The starting design is a 124-residue nanobody modelled against methylated-DNA–protein-cysteine methyltransferase, a DNA repair protein. Its CDR2 and nearby framework rest against target helices, while its long CDR3 reaches across to the neighbouring loops. All structures and outcomes here are computed predictions, untested by experiment.

Target sequence: MKHFYEKVYEITRQVPAGKVTTYGLIARSIGSPQSARMVGWALNAKKAWLDGIPAHRVVNRKGLLTGSKYFPGNSMAELLENEGIEIDNNQIIDLDKHLWDPSQF

Starting nanobody: EVQLLESGGGEVQPGGSLRLSCAASGFTISSYFMSWYRQAPGKQREWVSIINNSGITLYAESVKGRFTISRDNAKNTLYLQMSSLRAEDTAVYYCARLTNVDDYDPDNTDKDYWGQGTLVTVKP

Here is the predicted structure of the unmutated complex.
Amino acid sequence: MKHFYEKVYEITRQVPAGKVTTYGLIARSIGSPQSARMVGWALNAKKAWLDGIPAHRVVNRKGLLTGSKYFPGNSMAELLENEGIEIDNNQIIDLDKHLWDPSQF
Amino acid sequence: EVQLLESGGGEVQPGGSLRLSCAASGFTISSYFMSWYRQAPGKQREWVSIINNSGITLYAESVKGRFTISRDNAKNTLYLQMSSLRAEDTAVYYCARLTNVDDYDPDNTDKDYWGQGTLVTVKP
Repeated sequence: MKHFYEKVYEITRQVPAGKVTTYGLIARSIGSPQSARMVGWALNAKKAWLDGIPAHRVVNRKGLLTGSKYFPGNSMAELLENEGIEIDNNQIIDLDKHLWDPSQF
Repeated sequence: EVQLLESGGGEVQPGGSLRLSCAASGFTISSYFMSWYRQAPGKQREWVSIINNSGITLYAESVKGRFTISRDNAKNTLYLQMSSLRAEDTAVYYCARLTNVDDYDPDNTDKDYWGQGTLVTVKP
């Protein structure tokens, strides 16, 4: 059986550039719908970054960049803006436009 | 009233082991996500481990393979078994009952419940 973090990383790798998903949507898709906070901790671990996981494409359910402090130099917002996603006040503008639901792909 | 009472801290040689306990009262431990945090002198409090209400566990990379979180539902007690202790594990260890587990916001810890902490010192 795959470990929790392996399931999280597998799903997160699938998020396309220019799209985002949420911690809650990942938690639901791996069968643990109350584990969104654990998803966040798995994605902000140093191992996720070293393994090239696109953790910058995962935001909270309101589109807030709640993981941004774990990125060097506030780079989470810059990475998303380079992918064509507008950020204002640490929050995605028009989240529904960019939302990628892992249960539909 | 919710209370979390940690115990089991102390001084230990490098490579040694300790088991921390957190006796919970005022709630049923198995109904909540429970966690251990630690705070070394002069540093920010950092997450160590979590066990969710279904028994799924997760560990900070720095402790993975050395620490084991568990609970005894009959005793309403959370545990942290620590082994292969290193000088960098020296910290005050805190038990926490987590709130807002349905979303991720690390700045929203004001609603979590915290114990008083127990000091672990790993001698040089």

Residues are numbered sequentially along each chain, without an antibody numbering scheme. The binder's W47, I50 and L58 cover a hydrophobic patch around target M38 and W41. In CDR3, Y104 lies among target Y23, R37, G40 and W41, and several aspartates pair with the target's positively charged R37, R61 and K69. Each variant is compared with the working design, meaning the best one so far.

## Variant 1: D102→T

Q: Binder D102, in CDR3, forms a salt bridge with target R61. What does D102→T do?

A: The variant is expected to be a weaker binder, so D102 stays. The threonine touches target Q34 instead of R61, and that neutral contact probably fails to repay the lost charge attraction.

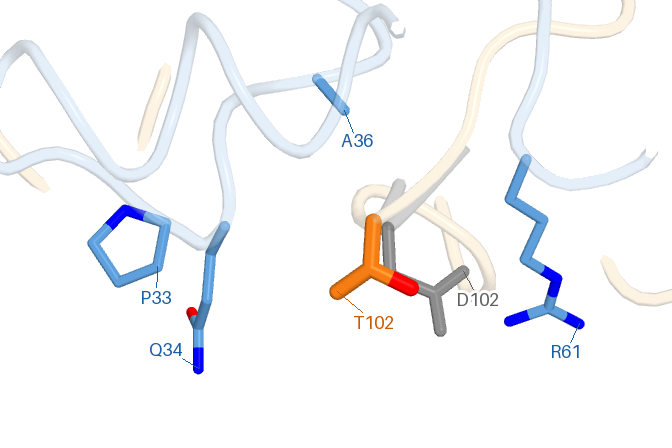
D102→T, with the old side chain in gray, the new one in orange and target P33, Q34, A36 and R61 in blue. Here and below, any dashes link polar atoms that lie close in one sampled model; the text counts only contacts that most of the models share.

## Variant 2: D112→W

Q: Another CDR3 aspartate, D112, pairs with target R37. How does D112→W fare?

A: A much weaker binder is expected, and the mutation is dropped. The nanobody can no longer be placed reliably on the target. Losing the charge beside R37, adding a bulky ring, or both could be responsible.

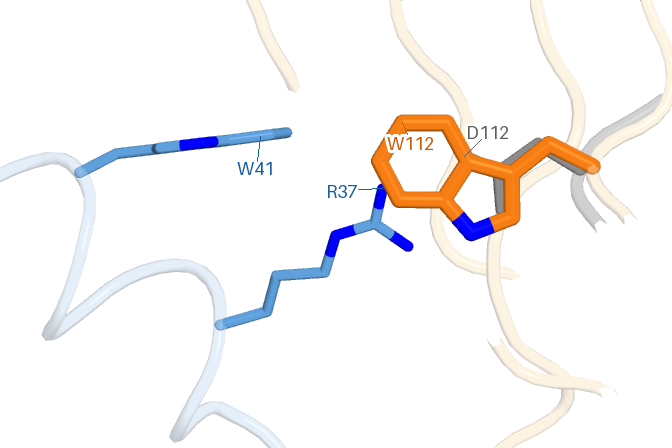
D112→W laid onto the earlier design's pose, beside target R37 and W41.

## Variant 3: I50→F and D112→Q

Q: In CDR2, I50 rests against target M38 and W41. What if I50→F comes with D112→Q, which neutralizes the partner of target R37?

A: This pair is expected to make a far weaker binder and is set aside. No trustworthy binding arrangement emerges. Both replacements at 112 remove the charge, a plausible common cause, but the larger ring at 50 may also crowd the interface.

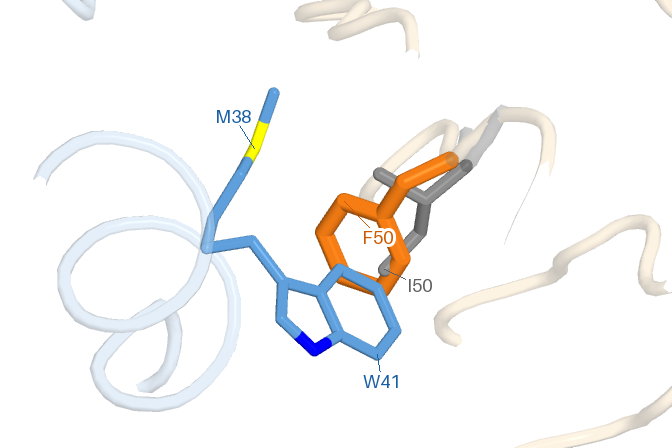
I50→F with target M38 and W41.

## Variant 4: Y104→F

Q: The binder's Y104 contacts target Y23, R37, G40 and W41 and hydrogen bonds to N44. What happens when Y104→F removes its hydroxyl?

A: The result is expected to be a stronger binder and becomes the working design. F104 keeps those ring contacts and a backbone hydrogen bond to target T66, and also reaches target Y70. Target W41 gains contact with binder P106 while losing I50 and L98. The bond to N44 is gone, suggesting that the hydroxyl costs more to bury here than its hydrogen bond returns.

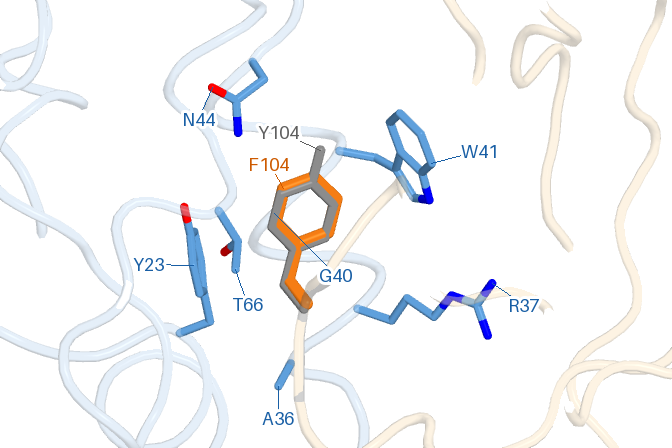
Y104→F among target Y23, R37, G40, W41, N44 and T66.

## Variant 5: V101→Y and F104→Y

Q: In CDR3, V101 touches target Q34 and makes backbone hydrogen bonds with A36 and R37. What comes of V101→Y together with F104→Y, which restores the hydroxyl near target N44?

A: The prediction is for a much weaker binder, with no dependable placement, and neither mutation is kept. Because the starting design docks with Y104, suspicion falls mainly on Y101, whose ring may not fit where the two backbones meet.

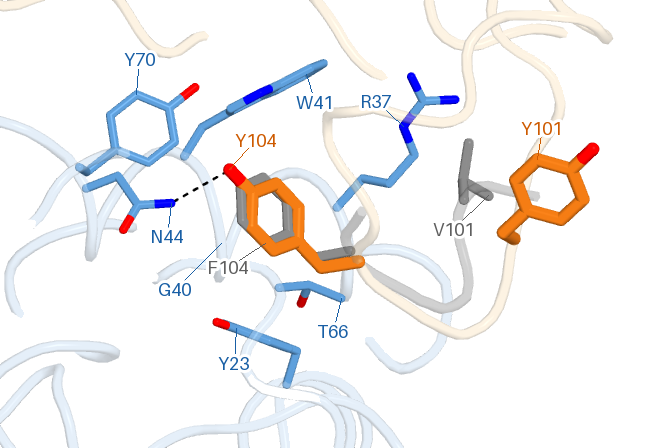
V101→Y and F104→Y with target Y23, R37, W41, N44 and Y70.

## Variant 6: F104→V

Q: The ring of binder F104 lies against target Y23, R37, G40, W41 and Y70. What about the smaller hydrophobic side chain of F104→V?

A: This variant is expected to be a far weaker binder, so F104 remains. Its position on the target is uncertain. Valine is probably too short to span the surfaces that the ring covers.

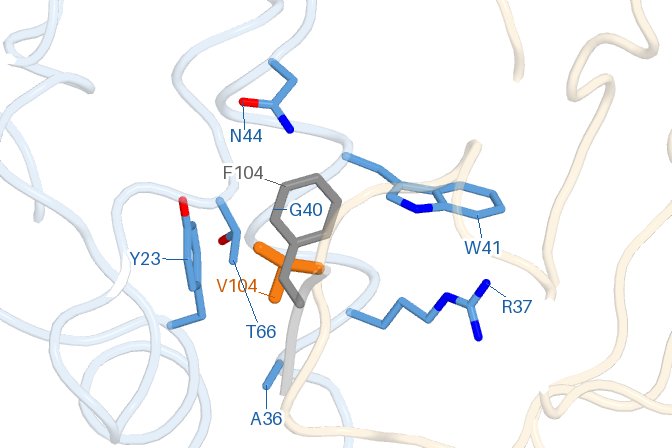
F104→V with target Y23, R37, G40, W41 and N44.

## Variant 7: V101→T

Q: Binder V101 sits by target Q34, its backbone bonded to A36 and R37. Does V101→T, similar in shape but polar, change things?

A: Yes, a much weaker binder is expected, and valine stays. T101 only grazes target P33, Q34, A36 and R37, while binder F33 and P106 lose their respective contacts with target M38 and W41. The hydroxyl may favor water or a different loop shape.

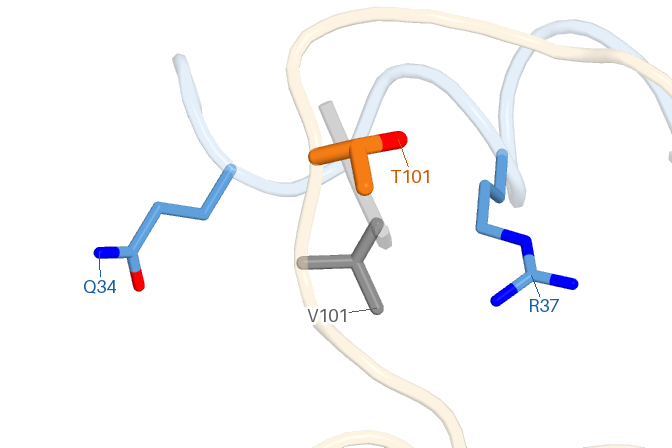
V101→T beside target Q34 and R37.

## Variant 8: L98→P and V101→T

Q: Near the start of CDR3, L98 leans on target R37, whose backbone bonds with binder V101. How does L98→P combine with V101→T?

A: The combination is expected to be a far weaker binder and is not kept. P98 still touches R37, and T101 retains the backbone bonds and adds a hydrogen bond to target Q34. Binder L58 and P106 lose touch with target Y5 and K69, respectively, but the contacts do not readily explain so large a drop.

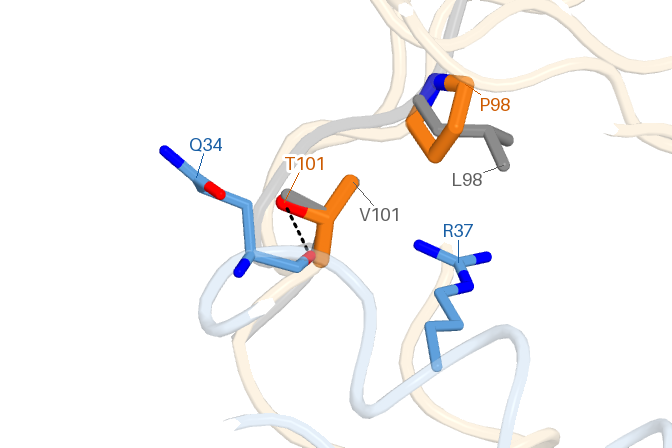
L98→P and V101→T with target Q34 and R37.

## Variant 9: L58→Y and F104→N

Q: In CDR2, L58 contacts target Y5 and M38, while binder F104 occupies the site by target Y23 and W41. What follows from L58→Y and F104→N?

A: Together they are expected to give a much weaker binder, and both are discarded. The complex has no reliable geometry. Losing the ring at 104 is a likely cause, as with valine, though Y58 may contribute.

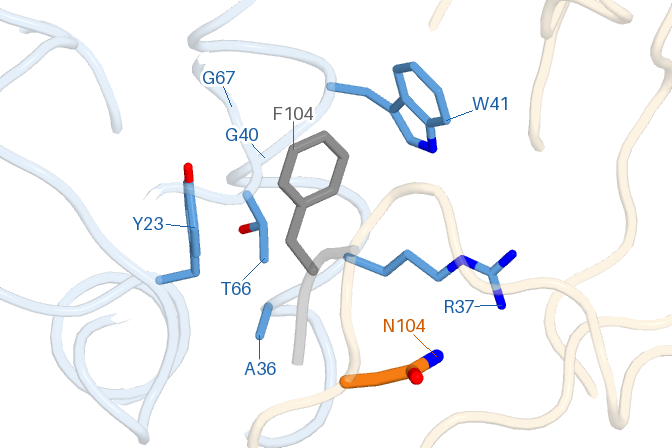
F104→N laid onto the earlier design's pose, among target Y23, R37, G40, W41 and T66.

## Variant 10: F33→L and D112→Y

Q: In CDR1, F33 touches target Q34, S35 and M38, and binder D112 pairs with target R37. What do F33→L and D112→Y do?

A: A far weaker binder is predicted, leaving the working design unchanged. As in the other variants lacking D112, the nanobody finds no convincing position. That points toward the lost charge, although the effect of F33→L cannot be separated out.

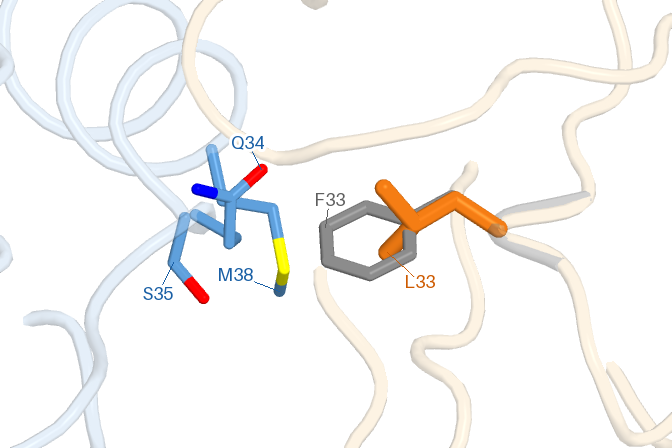
F33→L laid onto the earlier design's pose, with target Q34, S35 and M38.

## Variant 11: D105→K

Q: In CDR3, D105 rests against target T66. What is the effect of reversing its charge with D105→K?

A: The variant is expected to be a much weaker binder, so D105 is retained. Its placement is too uncertain to read contacts from. Lysine may be repelled by a target surface that already carries R61 and K69.

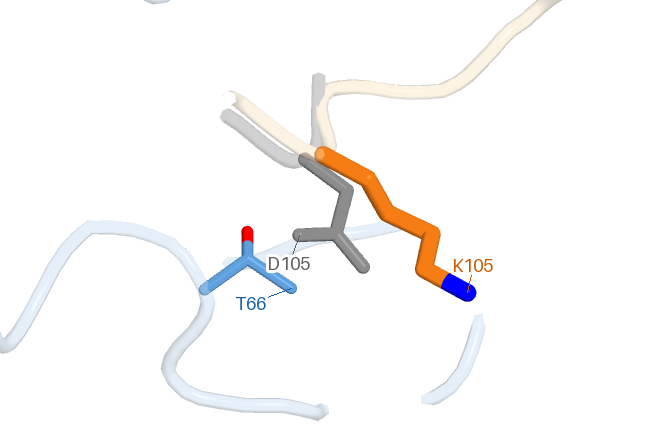
D105→K next to target T66.

## Variant 12: N53→Q

Q: In CDR2, N53 has no consistent contact with the target. Does lengthening it through N53→Q matter?

A: It is expected to make a far weaker binder, and the working design keeps N53. Q53 has no lasting target contact either. Elsewhere, binder W47 gains target A45, and binder D102 loses its salt bridge to target R61. These distant shifts offer no clear explanation.

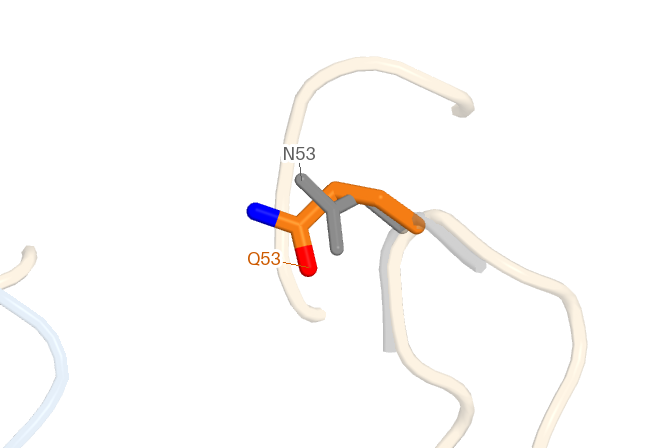
N53→Q with the old binder laid onto the new pose and no target residue close enough to draw.

## Variant 13: D103→W

Q: In CDR3, D103 hydrogen bonds to target N60 and the backbone of R61, and forms a salt bridge with R61. How does D103→W compare?

A: Expect a much weaker binder, so D103 stays. Tryptophan merely lies against R61. It cannot mimic the carboxylate, and losing that polar network probably accounts for the drop.

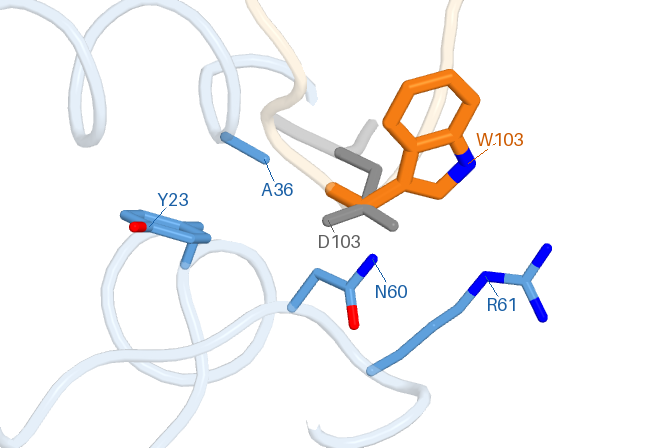
D103→W with target Y23, A36, N60 and R61.

## Variant 14: F33→E

Q: Binder F33 lies against target Q34, S35 and M38. What happens when F33→E trades the ring for an acid?

A: This variant is expected to be a stronger binder, and E33 joins F104 in the working design. The glutamate forms a salt bridge with target R37. Binder I50 gains target R37 and W41, and binder W47 gains target A45. The new charge pair and packing apparently outweigh several losses, including the bridge from binder D102 to target R61 and the contact between binder L58 and target Y5.

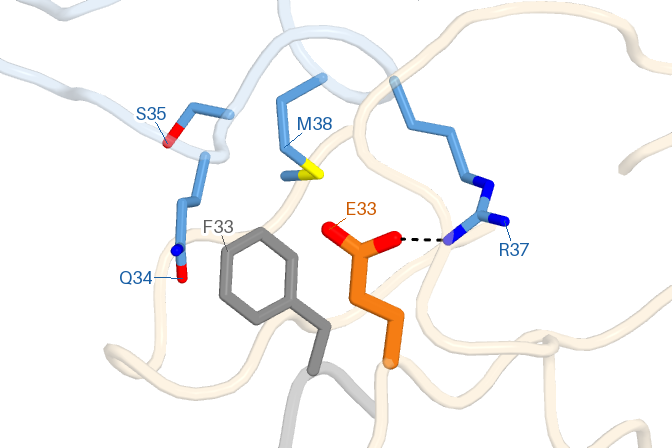
F33→E with target Q34, S35, R37 and M38.

## Variant 15: E33→Y and L58→V

Q: Binder E33 now pairs with target R37, and binder L58 touches target M38, W41 and A42. Where do E33→Y and L58→V lead?

A: They are expected to yield a far weaker binder, and neither is carried forward. Y33 contacts target Q34 and M38 and hydrogen bonds to the Q34 backbone, while V58 touches target F4, Y5, M38 and W41. The salt bridge disappears, along with the recent gains at binder W47 and I50. Losing the acid is a plausible cause, but the shorter V58 may share the blame.

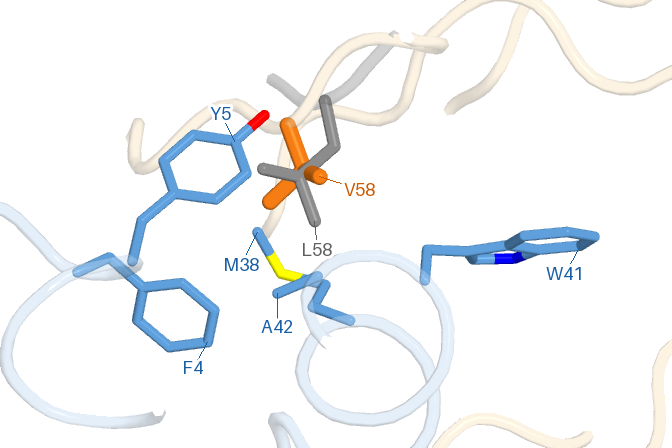
L58→V among target F4, Y5, M38, W41 and A42.

## Variant 16: N53→Q and I56→L

Q: In CDR2, I56 touches target F4 and M38, while binder N53 has no regular target partner. What results from N53→Q with I56→L?

A: A stronger binder is expected, and both mutations are kept. L56 retains the same partners, Q53 still has none, and binder L58 regains target Y5. Since N53→Q alone fares poorly, a better fit from leucine is a tempting explanation. However, E33 has arrived since that comparison, so neither mutation can take sole credit.

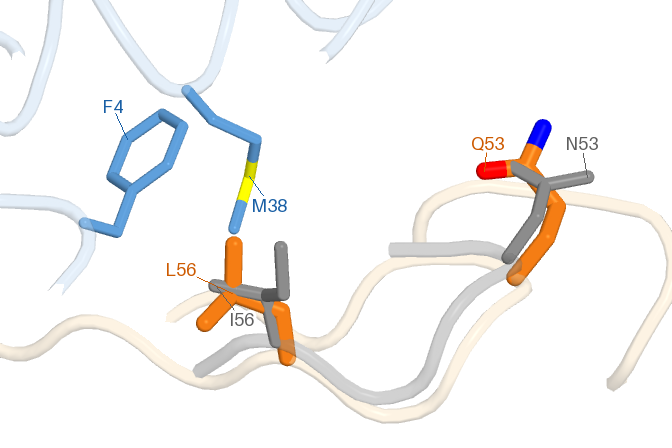
N53→Q and I56→L with target F4 and M38.

## What the predictions favor

The best design carries F33→E, N53→Q, I56→L and Y104→F. It is expected to be a much stronger binder than the starting nanobody, and its interface is predicted with confidence.

Final nanobody: EVQLLESGGGEVQPGGSLRLSCAASGFTISSYEMSWYRQAPGKQREWVSIINQSGLTLYAESVKGRFTISRDNAKNTLYLQMSSLRAEDTAVYYCARLTNVDDFDPDNTDKDYWGQGTLVTVKP

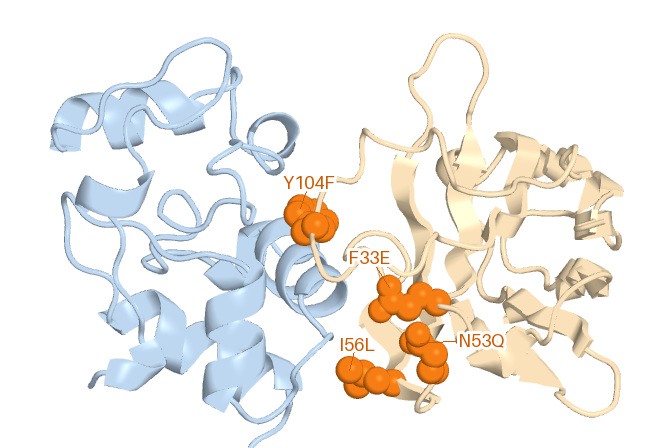
The final complex, with the target in pale blue, the binder in pale orange and the mutated side chains as orange spheres.

The predictions favor a hydrophobic center bordered by acids. At binder position 104, phenylalanine suits the site formed by target Y23, R37, G40 and W41 better than tyrosine, and far better than valine. The binder's nonpolar W47, I50, L56 and L58 cover the patch of target F4, Y5, M38 and W41.

Around that center, binder E33, D103 and D107 pair with target R37, R61 and K69, respectively, although D107 is never varied. Aspartate is also preferred over the alternatives tried at binder 102, which ends up bonding to the target backbone at Q34 to A36, and at 105, beside target T66. Binder V101 and D112 are not among the final contacts, yet every variant replacing either is expected to be a much weaker binder.

The changes to avoid, by these predictions, are shrinking the side chain at 104, putting a polar or bulky residue at 101, and neutralizing or reversing the acids that face this positively charged surface.